# A nanobody against an MmcQ/YjbR family protein

How does a binder hold on to a surface that is already comfortable in water? That was the problem posed by our target, an MmcQ/YjbR family DNA-binding protein from Actinomycetes. The site mixed many acidic side chains with a few basic ones, exposed prolines and small hydrophobic patches. Covering a charge means taking away its water, and a binder has to repay that cost.

Every structure and outcome here was computed, and none was measured.

The target sequence: MATVADVRWLGSSLERSYEVFVRGRLKFRVGSIVYVAFSLDETEMGFGFPKEERAALVASAPDRFHMPRESEMRFNWVESSLAALDPIEACEFVVDAWRLCVPKKVAAAYDLTHPDGPGPDRPETGPETGGER

The starting nanobody: EVQLVESGGGVVQPGGSLRLSCAASGFSLRFYAMYWYRQAAGIERELIARIFSSGSIYYVDSVKGRFTISRDNSENTMYLQMNSLRAEDTGLYYCAKRDHSTPSSSNRIWGQGTLVTVSS

Computed backbone of the complex, before any changes:
């Protein structure tokens, strides 16, 4: 079962990515694009996902994935309960959403250094990783 | 209803080439990471290549420079071009997609496999 803590480190460590809070809700952005957003109680994660395929994803596991609300249907967006996700799976969705909003060469540079994809390994507490994010 | 069908396997001499195909149905493969695995006799399946929805590609070291993964989104088909084949490349080759019907990141939807035999 995933939590915000399982994925939050990606929001500040992926290239061009940063965190913001909007009305108390944590979001990950590249430039002006929000690619991940959490509910206020941090139980739900919305993330960038191709709108052409999201109905198939939701149909495959409707207890895990949800269509966004009607006002958001025109965007590349889908929602999940964090408790319904494996932590590695949640990280992979976050990185996939990030890939949709960066240039292909930026995504490729990440993929070269992460051949197994993002893992459940969160950065250990330490000076070189925890200081200035 | 999600199905993957591999084809293109066969018998080839060392140094030869084969092109494998993975035809997908029940989903649009361009929106998902797709994988090639191989399995030699008595060994667990091993990942050899993957292509992300972005088009980014990863190869394990043992095939890098010899194998090329690609896809044709209009045909909903992924390919593996295998060049400079060696005896140790012999095995059953599978394409795969992540199975999002369960919460495990290790779950795959598999094809039936296509056999590649490299023999002198």
């Amino acid at each position: 079962m995933a939590t915000v803590a399982d994925v939050r480190w990606l929001g500040s460590s992926l290239e061009r990515s940063y965190e913001v809070f909007v009305r108390g809700r944590l979001k990950f952005r590249v430039g002006s694009i929000v690619y991940v957003a959490f509910s206020l109680d941090e139980t739900e994660m919305g993330f960038g996902f191709p709108k052409e395929e999201r109905a198939a994803l939701v149909a495959s596991a409707p207890d895990r994935f949800h269509m966004p609300r009607e006002s958001e249907m025109r965007f590349n967006w889908v929602e999940s309960s964090l408790a319904a996700l494996d932590p590695i799976e949640a990280c992979e969705f976050v990185v996939d959403a990030w890939r949709l909003c960066v240039p292909k060469k930026v995504a490729a540079a990440y993929d070269l250094t992460h051949p197994d994809g993002p893992g459940p390994d969160r950065p250990e507490t330490g000076p070189e990783t925890g200081g200035e994010r | 209803e999600v199905q993957l069908v591999e084809s293109g396997g066969g018998v080839v001499q060392p140094g030869g080439s084969l092109r494998l195909s993975c035809a997908a149905s029940g989903f649009s493969l361009r929106f998902y990471a797709m994988y090639w695995y191989r399995q030699a006799a008595g060994i667990e399946r091993e990942l050899i290549a993957r292509i992300f929805s972005s088009g980014s590609i990863y190869y394990v070291d043992s095939v890098k420079g010899r194998f090329t993964i690609s896809r044709d989104n209009s045909e909903n088909t992924m390919y593996l071009q295998m060049n400079s084949l060696r005896a140790e490349d012999t095995g059953l080759y599978y394409c795969a997609k992540r199975d999002h019907s369960t919460p495990s990141s290790s779950n795959r939807i598999w094809g039936q496999g296509t056999l590649v035999t490299v023999s002198s």

Numbering runs sequentially along each chain, without an antibody scheme. At each step, a script made one or two swaps in the running best.

## CDR3 and CDR1

We began with R98N+T102L, and the predicted binding was weakened relative to the start. The binder's Arg98 had formed a salt bridge with target Glu92, and its Thr102 backbone had hydrogen-bonded to target Arg64. The variant could not be placed reliably. Losing a positive charge beside an acidic helix was a plausible cause, though the leucine may have contributed.

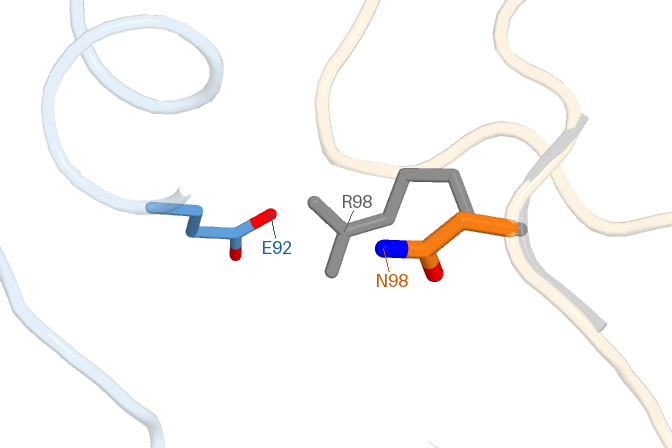
R98N beside target Glu92, with the old side chain gray, the new one orange and the target blue. Here and below, any dashes link polar atoms that lie close in one sampled model; only those that persist from model to model count as bonds in the text.

Next came S28Y+S101W, a large predicted regression from the running best. Both binder serines had only grazed the target, Ser28 at Glu53 and Ser101 at Ser60, Ala61 and Arg64. No dependable binding arrangement emerged, perhaps because one or both positions lacked room for an aromatic ring.

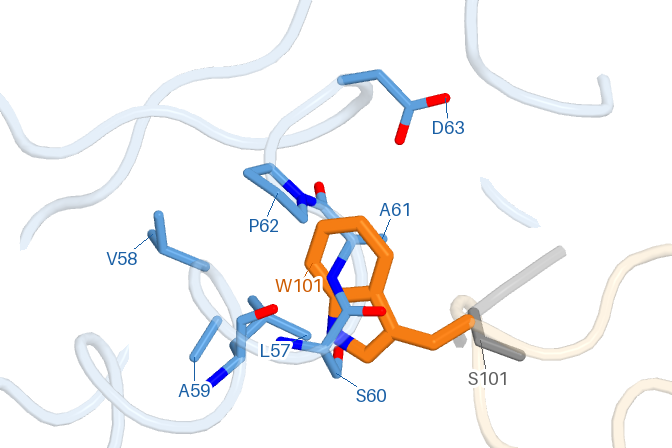
S101W laid onto the earlier design's pose, beside target residues Leu57 through Asp63.

Then S101A+P103G was examined, and modelled binding was greatly diminished by it. Binder Ser101 had made little contact, while Pro103 had shared a backbone-to-backbone hydrogen bond with target Asp86. The variant's placement was uncertain. Glycine may have loosened a loop that proline had held in shape, but the swaps were not separated.

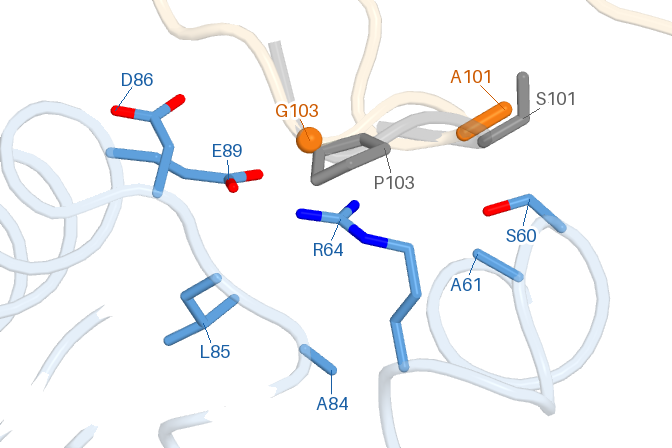
S101A+P103G, with target Ser60, Ala61, Arg64 and Asp86 among the residues drawn.

For F31N, the computed binding outlook was strongly negative. The binder's Phe31 had rested against target Pro50, Glu52 and Glu53, and with asparagine there was no convincing complex. A proline ring and glutamate methylenes offer nonpolar surface, which a short amide probably could not cover.

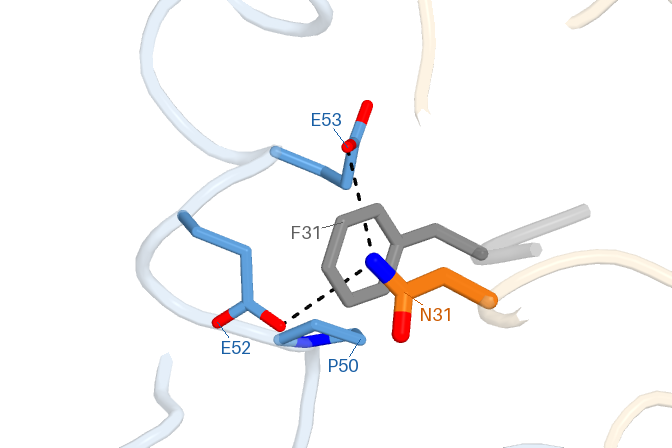
F31N beside target Pro50, Glu52 and Glu53.

## The aromatic side chains of CDR2 and CDR1

When it came to Y58H, predicted binding got better, and this variant became the running best. The binder's Tyr58 had leaned on target Pro115, and His58 did the same. The smaller ring may have fitted more comfortably, but the contacts did not explain the gain.

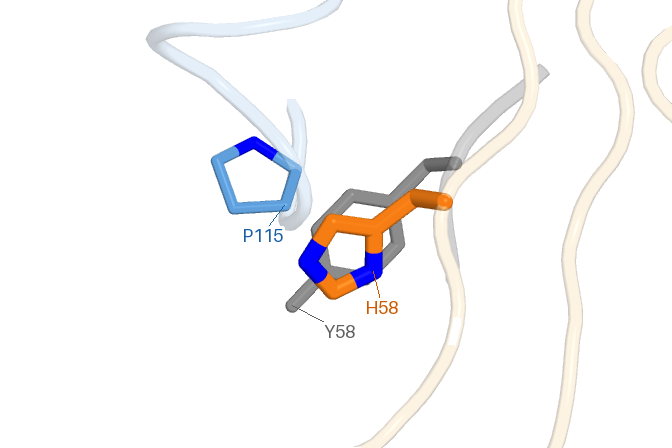
Y58H beside target Pro115.

After F52G+H58Y, the expected affinity was much lower. Binder Phe52 had lain against target Asp111, whereas glycine made no lasting contact; Tyr58 still met target Pro115. The nanobody shifted, and its Arg50 lost a hydrogen bond to the Pro115 backbone and approached the target's like-charged Arg99. Restoring tyrosine undid the previous gain, and removing the phenyl ring probably added to the damage.

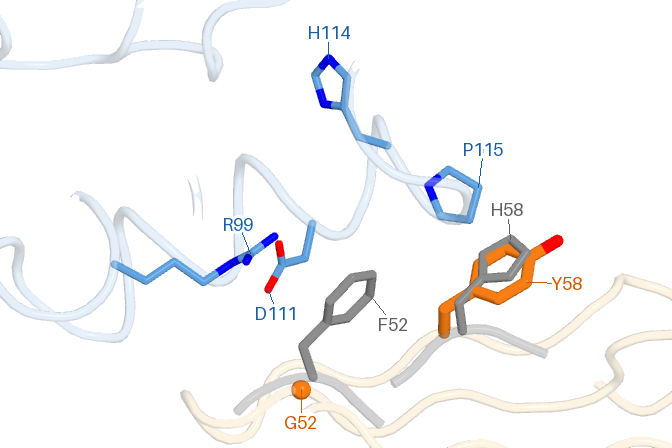
F52G+H58Y with target Arg99, Asp111, His114 and Pro115.

The prediction for F31Y+H58Y was weakened binding relative to the running best. Binder Tyr31 kept the contacts with target Pro50 and Glu53 and added Glu52. Its partner Tyr58 stayed on target Pro115, while binder Ser56 lost touch with target Ala108. Since the reversal at position 58 could have explained the decline, Tyr31 could not be judged separately.

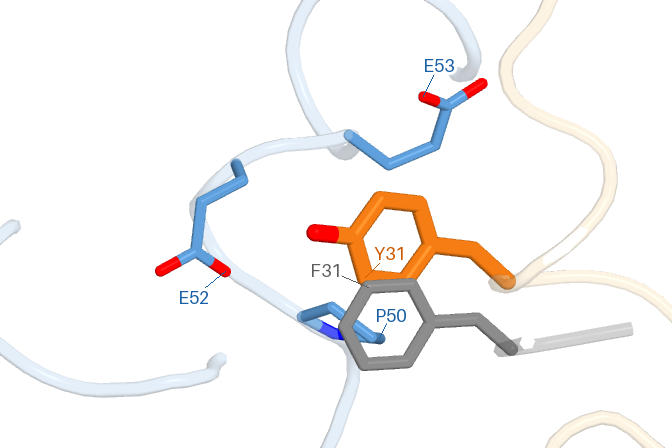
F31Y beside target Pro50, Glu52 and Glu53.

F27H came out as a large computed regression. Binder Phe27 had merely brushed target Glu53, and histidine made no consistent contact, but the neighboring binder Ser28 lost its hydrogen bond to that glutamate. Phe27 may therefore have mattered by supporting the shape of CDR1.

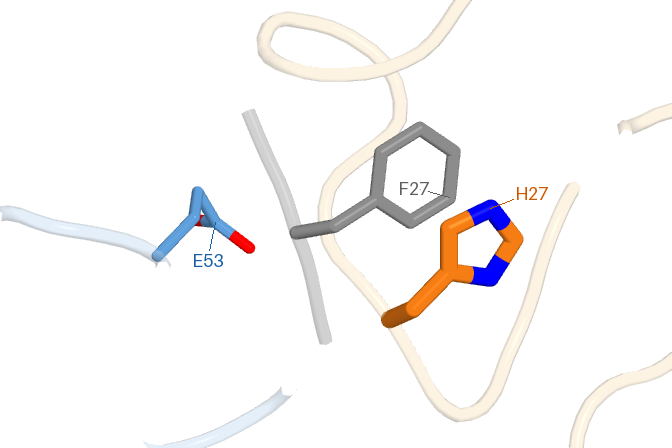
F27H near target Glu53.

With F52S+S101A under examination, predicted binding was sharply diminished. Binder Ser52 hardly reached target Asp111, which phenylalanine had covered. Binder Ala101 kept the same faint contacts with target Ser60, Ala61 and Arg64. That made the missing ring the likelier cause, although this step did not isolate it.

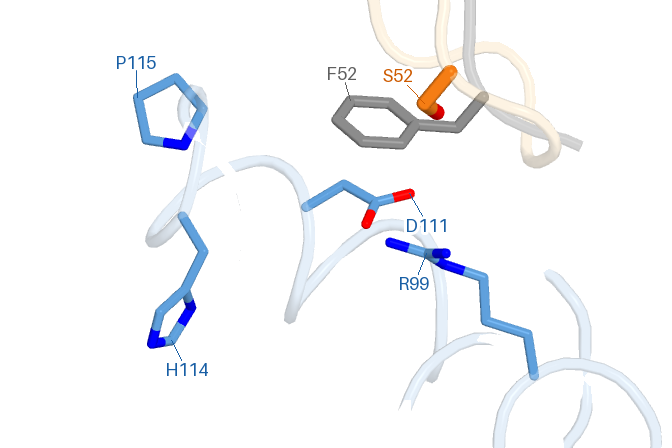
F52S with target Arg99, Asp111, His114 and Pro115.

The modelled outlook for F31V was negative. Binder Val31 still met target Pro50 and Glu53 and also reached Phe49. Nearby, binder Ser28 gained contact with target Glu53, but binder Tyr32 lost both its packing and its hydrogen bond there. Valine seemed to preserve some of the nonpolar fit that asparagine could not, while unsettling its neighbor.

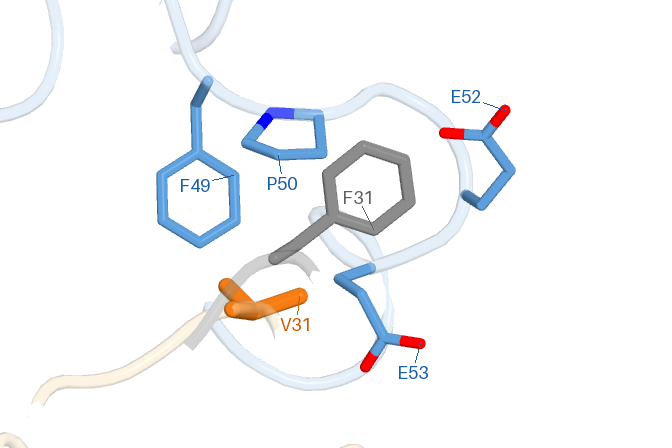
F31V beside target Phe49, Pro50, Glu52 and Glu53.

## Along the target's helices

As for I57T+S105T, predicted binding got far better, and both swaps were carried forward. Binder Ser105 had contacted target Ile88, and threonine extended that to Glu89 and Glu92. Binder position 57 only skimmed target Leu112, before and after. Elsewhere, binder Ser54 gained contact with target Ala108, and binder Arg98 stopped lying against target Glu89. The extra methyl group of Thr105 plausibly filled space along the helix, but the credit belonged to the pair.

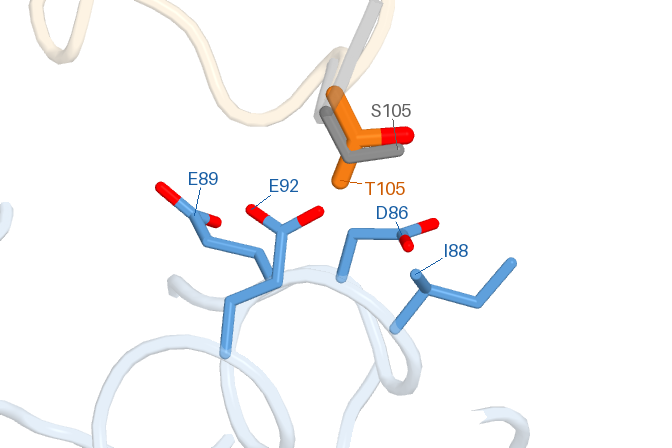
S105T beside target Asp86, Ile88, Glu89 and Glu92.

After F31D, the computed affinity was far lower. The binder's ring had covered target Pro50 and Glu53, and the aspartate variant had no trustworthy placement. It presumably gave up nonpolar contact, as asparagine had, while also bringing a negative charge toward the target's glutamates.

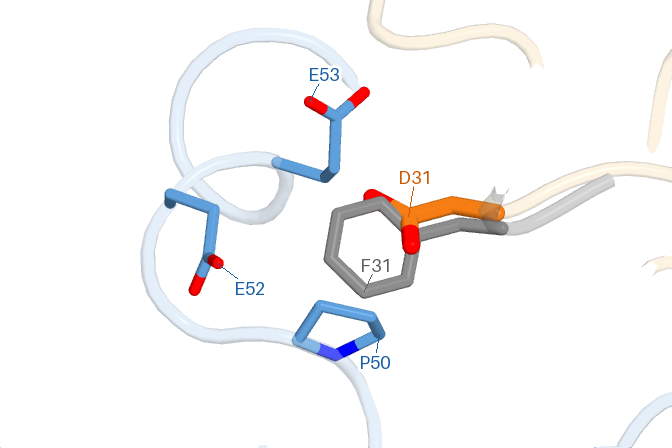
F31D laid onto the earlier design's pose, beside target Pro50, Glu52 and Glu53.

For S54E, the prediction was greatly weakened binding. Binder Ser54 had nestled against target Ala107 and Ala108 and hydrogen-bonded to Asp111. With glutamate, the complex could not be modelled with confidence. The side chain was probably too long for so close an approach, and its charge may have repelled that aspartate.

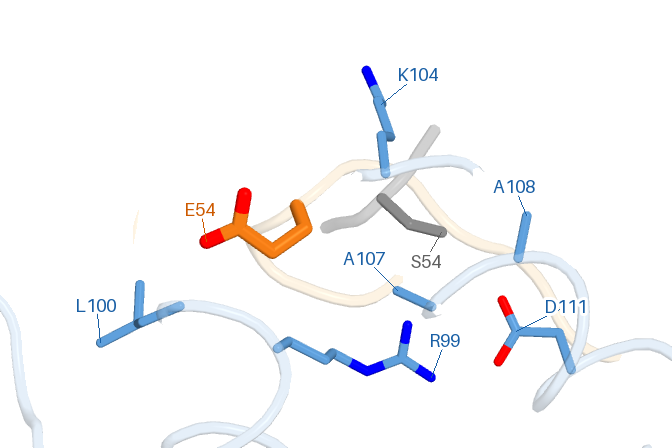
S54E with target Lys104, Ala107, Ala108 and Asp111 among the residues drawn.

## CDR2 and the target's Asp111

F52R+S101A brought essentially no predicted change from the running best and was not kept. Binder Phe52 had rested on target Asp111 and Pro115. Arginine lay against Asp111, formed a salt bridge with it and hydrogen-bonded to the target backbone at Asp111, His114 and Pro115, but it also approached the target's positive Arg99. Binder Arg50 lost its salt bridge to target Asp116, and binder Ser56 left target Ala108. In CDR3, Ala101 remained peripheral and Pro103 gained contact with target Asp86. Gains and losses apparently cancelled.

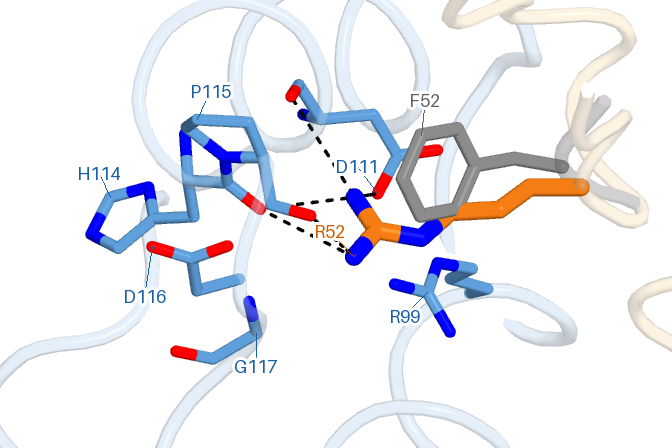
F52R with target Arg99, Asp111 and His114 through Gly117.

When F27Y+F52S was examined, modelled binding was greatly diminished. Binder Tyr27, like phenylalanine, only grazed target Glu53, while binder Ser52 gave up target Pro115 and scarcely reached Asp111. The nanobody moved, and its Ser54 and Ser56 both lost contact with target Ala108. Again a small residue at position 52 accompanied a large loss, though Tyr27 may have shared the blame.

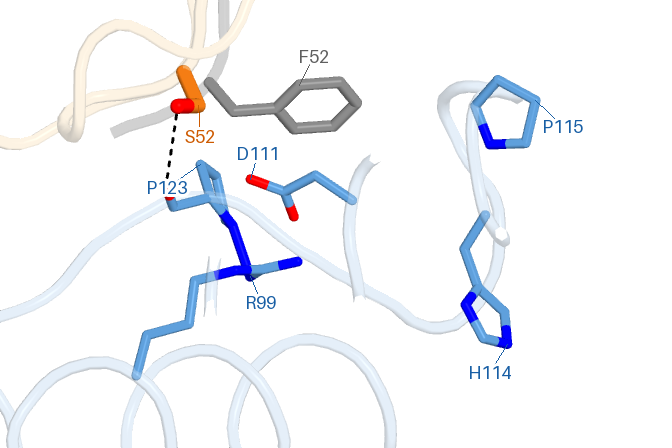
F52S with target Arg99, Asp111, His114, Pro115 and Pro123.

The predicted outlook for S54N was strongly negative. Where binder Ser54 had fitted against target Ala107, Ala108 and Asp111, asparagine left the binding arrangement unresolved. Because a neutral amide also fared badly, size seemed a better common explanation than charge.

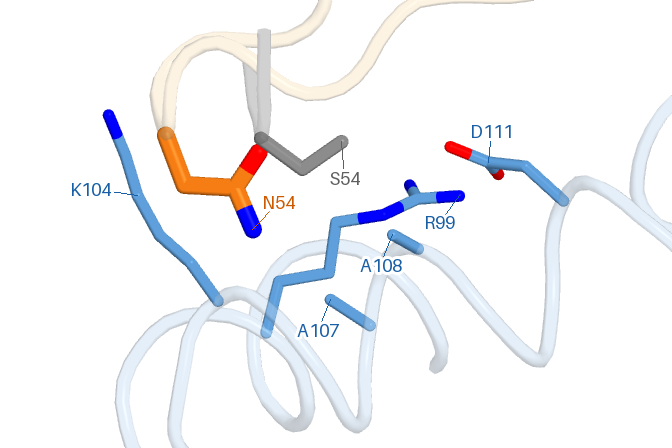
S54N with target Arg99, Lys104, Ala107, Ala108 and Asp111.

## The target's loops

When we came to R50K+P103N, computed binding got better, and the pair joined the running best. Binder Lys50 kept arginine's hydrogen bond to the target's Pro115 backbone but lost the salt bridge with Asp116. Binder Pro103 had touched target Arg64, whereas Asn103 settled against target Leu85 and Asp86. That fit may have outweighed the lost bridge, though neither swap was tested alone. Proline itself was evidently dispensable.

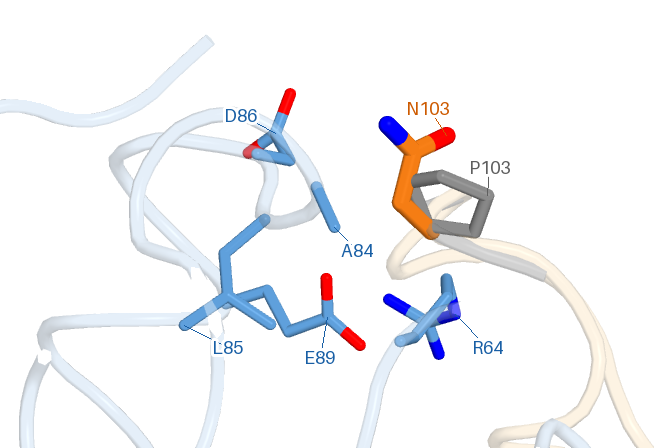
P103N with target Arg64, Ala84, Leu85, Asp86 and Glu89.

After R30M+T102S, the expected affinity was about the same, so the running best stood. Binder Arg30 had only brushed target Glu52, and methionine made no persistent contact. Binder Ser102 kept the hydrogen bond to target Arg64, understandably, since it came from the binder's backbone. Binder Ser101 gained contact with target Ser60 as binder Asn103 lost target Leu85, seemingly an even trade.

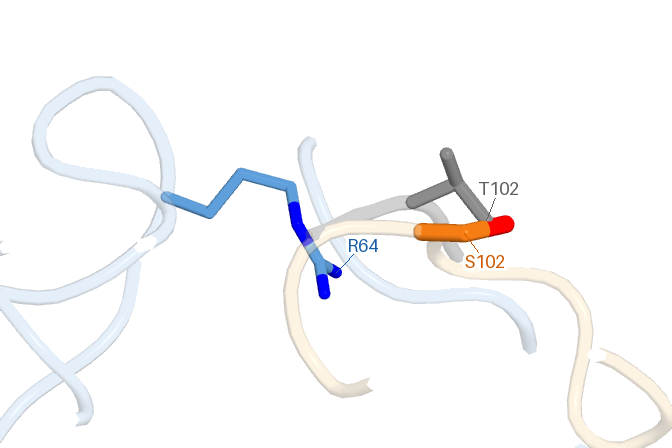
T102S beside target Arg64.

## The whole interface

The overall best carried R50K+I57T+Y58H+P103N+S105T. Its predicted binding was far better than the start's, and its interface was modelled with confidence.

Its sequence: EVQLVESGGGVVQPGGSLRLSCAASGFSLRFYAMYWYRQAAGIERELIAKIFSSGSTHYVDSVKGRFTISRDNSENTMYLQMNSLRAEDTGLYYCAKRDHSTNSTSNRIWGQGTLVTVSS

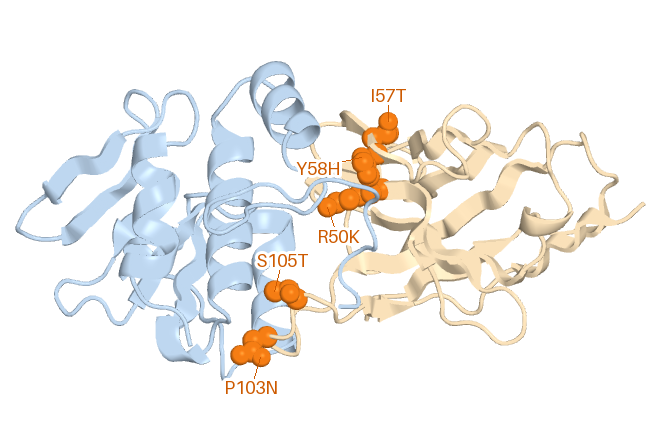
The whole final complex, with the target pale blue, the binder pale orange and the side chains that differ from the start as orange spheres.

So what did this target want? In CDR1, the predictions favored phenylalanine at 31, over target Pro50 and Glu53, with binder Ser28 and Tyr32 hydrogen-bonding to that glutamate and Phe27 apparently supporting the loop.

In CDR2, they favored a large side chain at 52, with phenylalanine retained and arginine tolerated in a paired swap. Small hydroxyl side chains at 54 and 56 bonded to target Asp111, while binder His58 and Lys50 met target Pro115.

In CDR3, the favored design set Arg98 against target Glu89, His100 against target Leu57 and Phe93, and its backbone against target Arg64. Binder Asn103 and Thr105, which arrived with Lys50 and Thr57 respectively, lay along the target between Leu85 and Glu89.

The predictions argued against short polar or acidic residues at binder position 31, histidine at 27 and larger side chains at 54. Less directly, through paired swaps, they also disfavored shrinking 52, removing the charge at 98, putting glycine at 103 and crowding 28 and 101 with aromatic rings.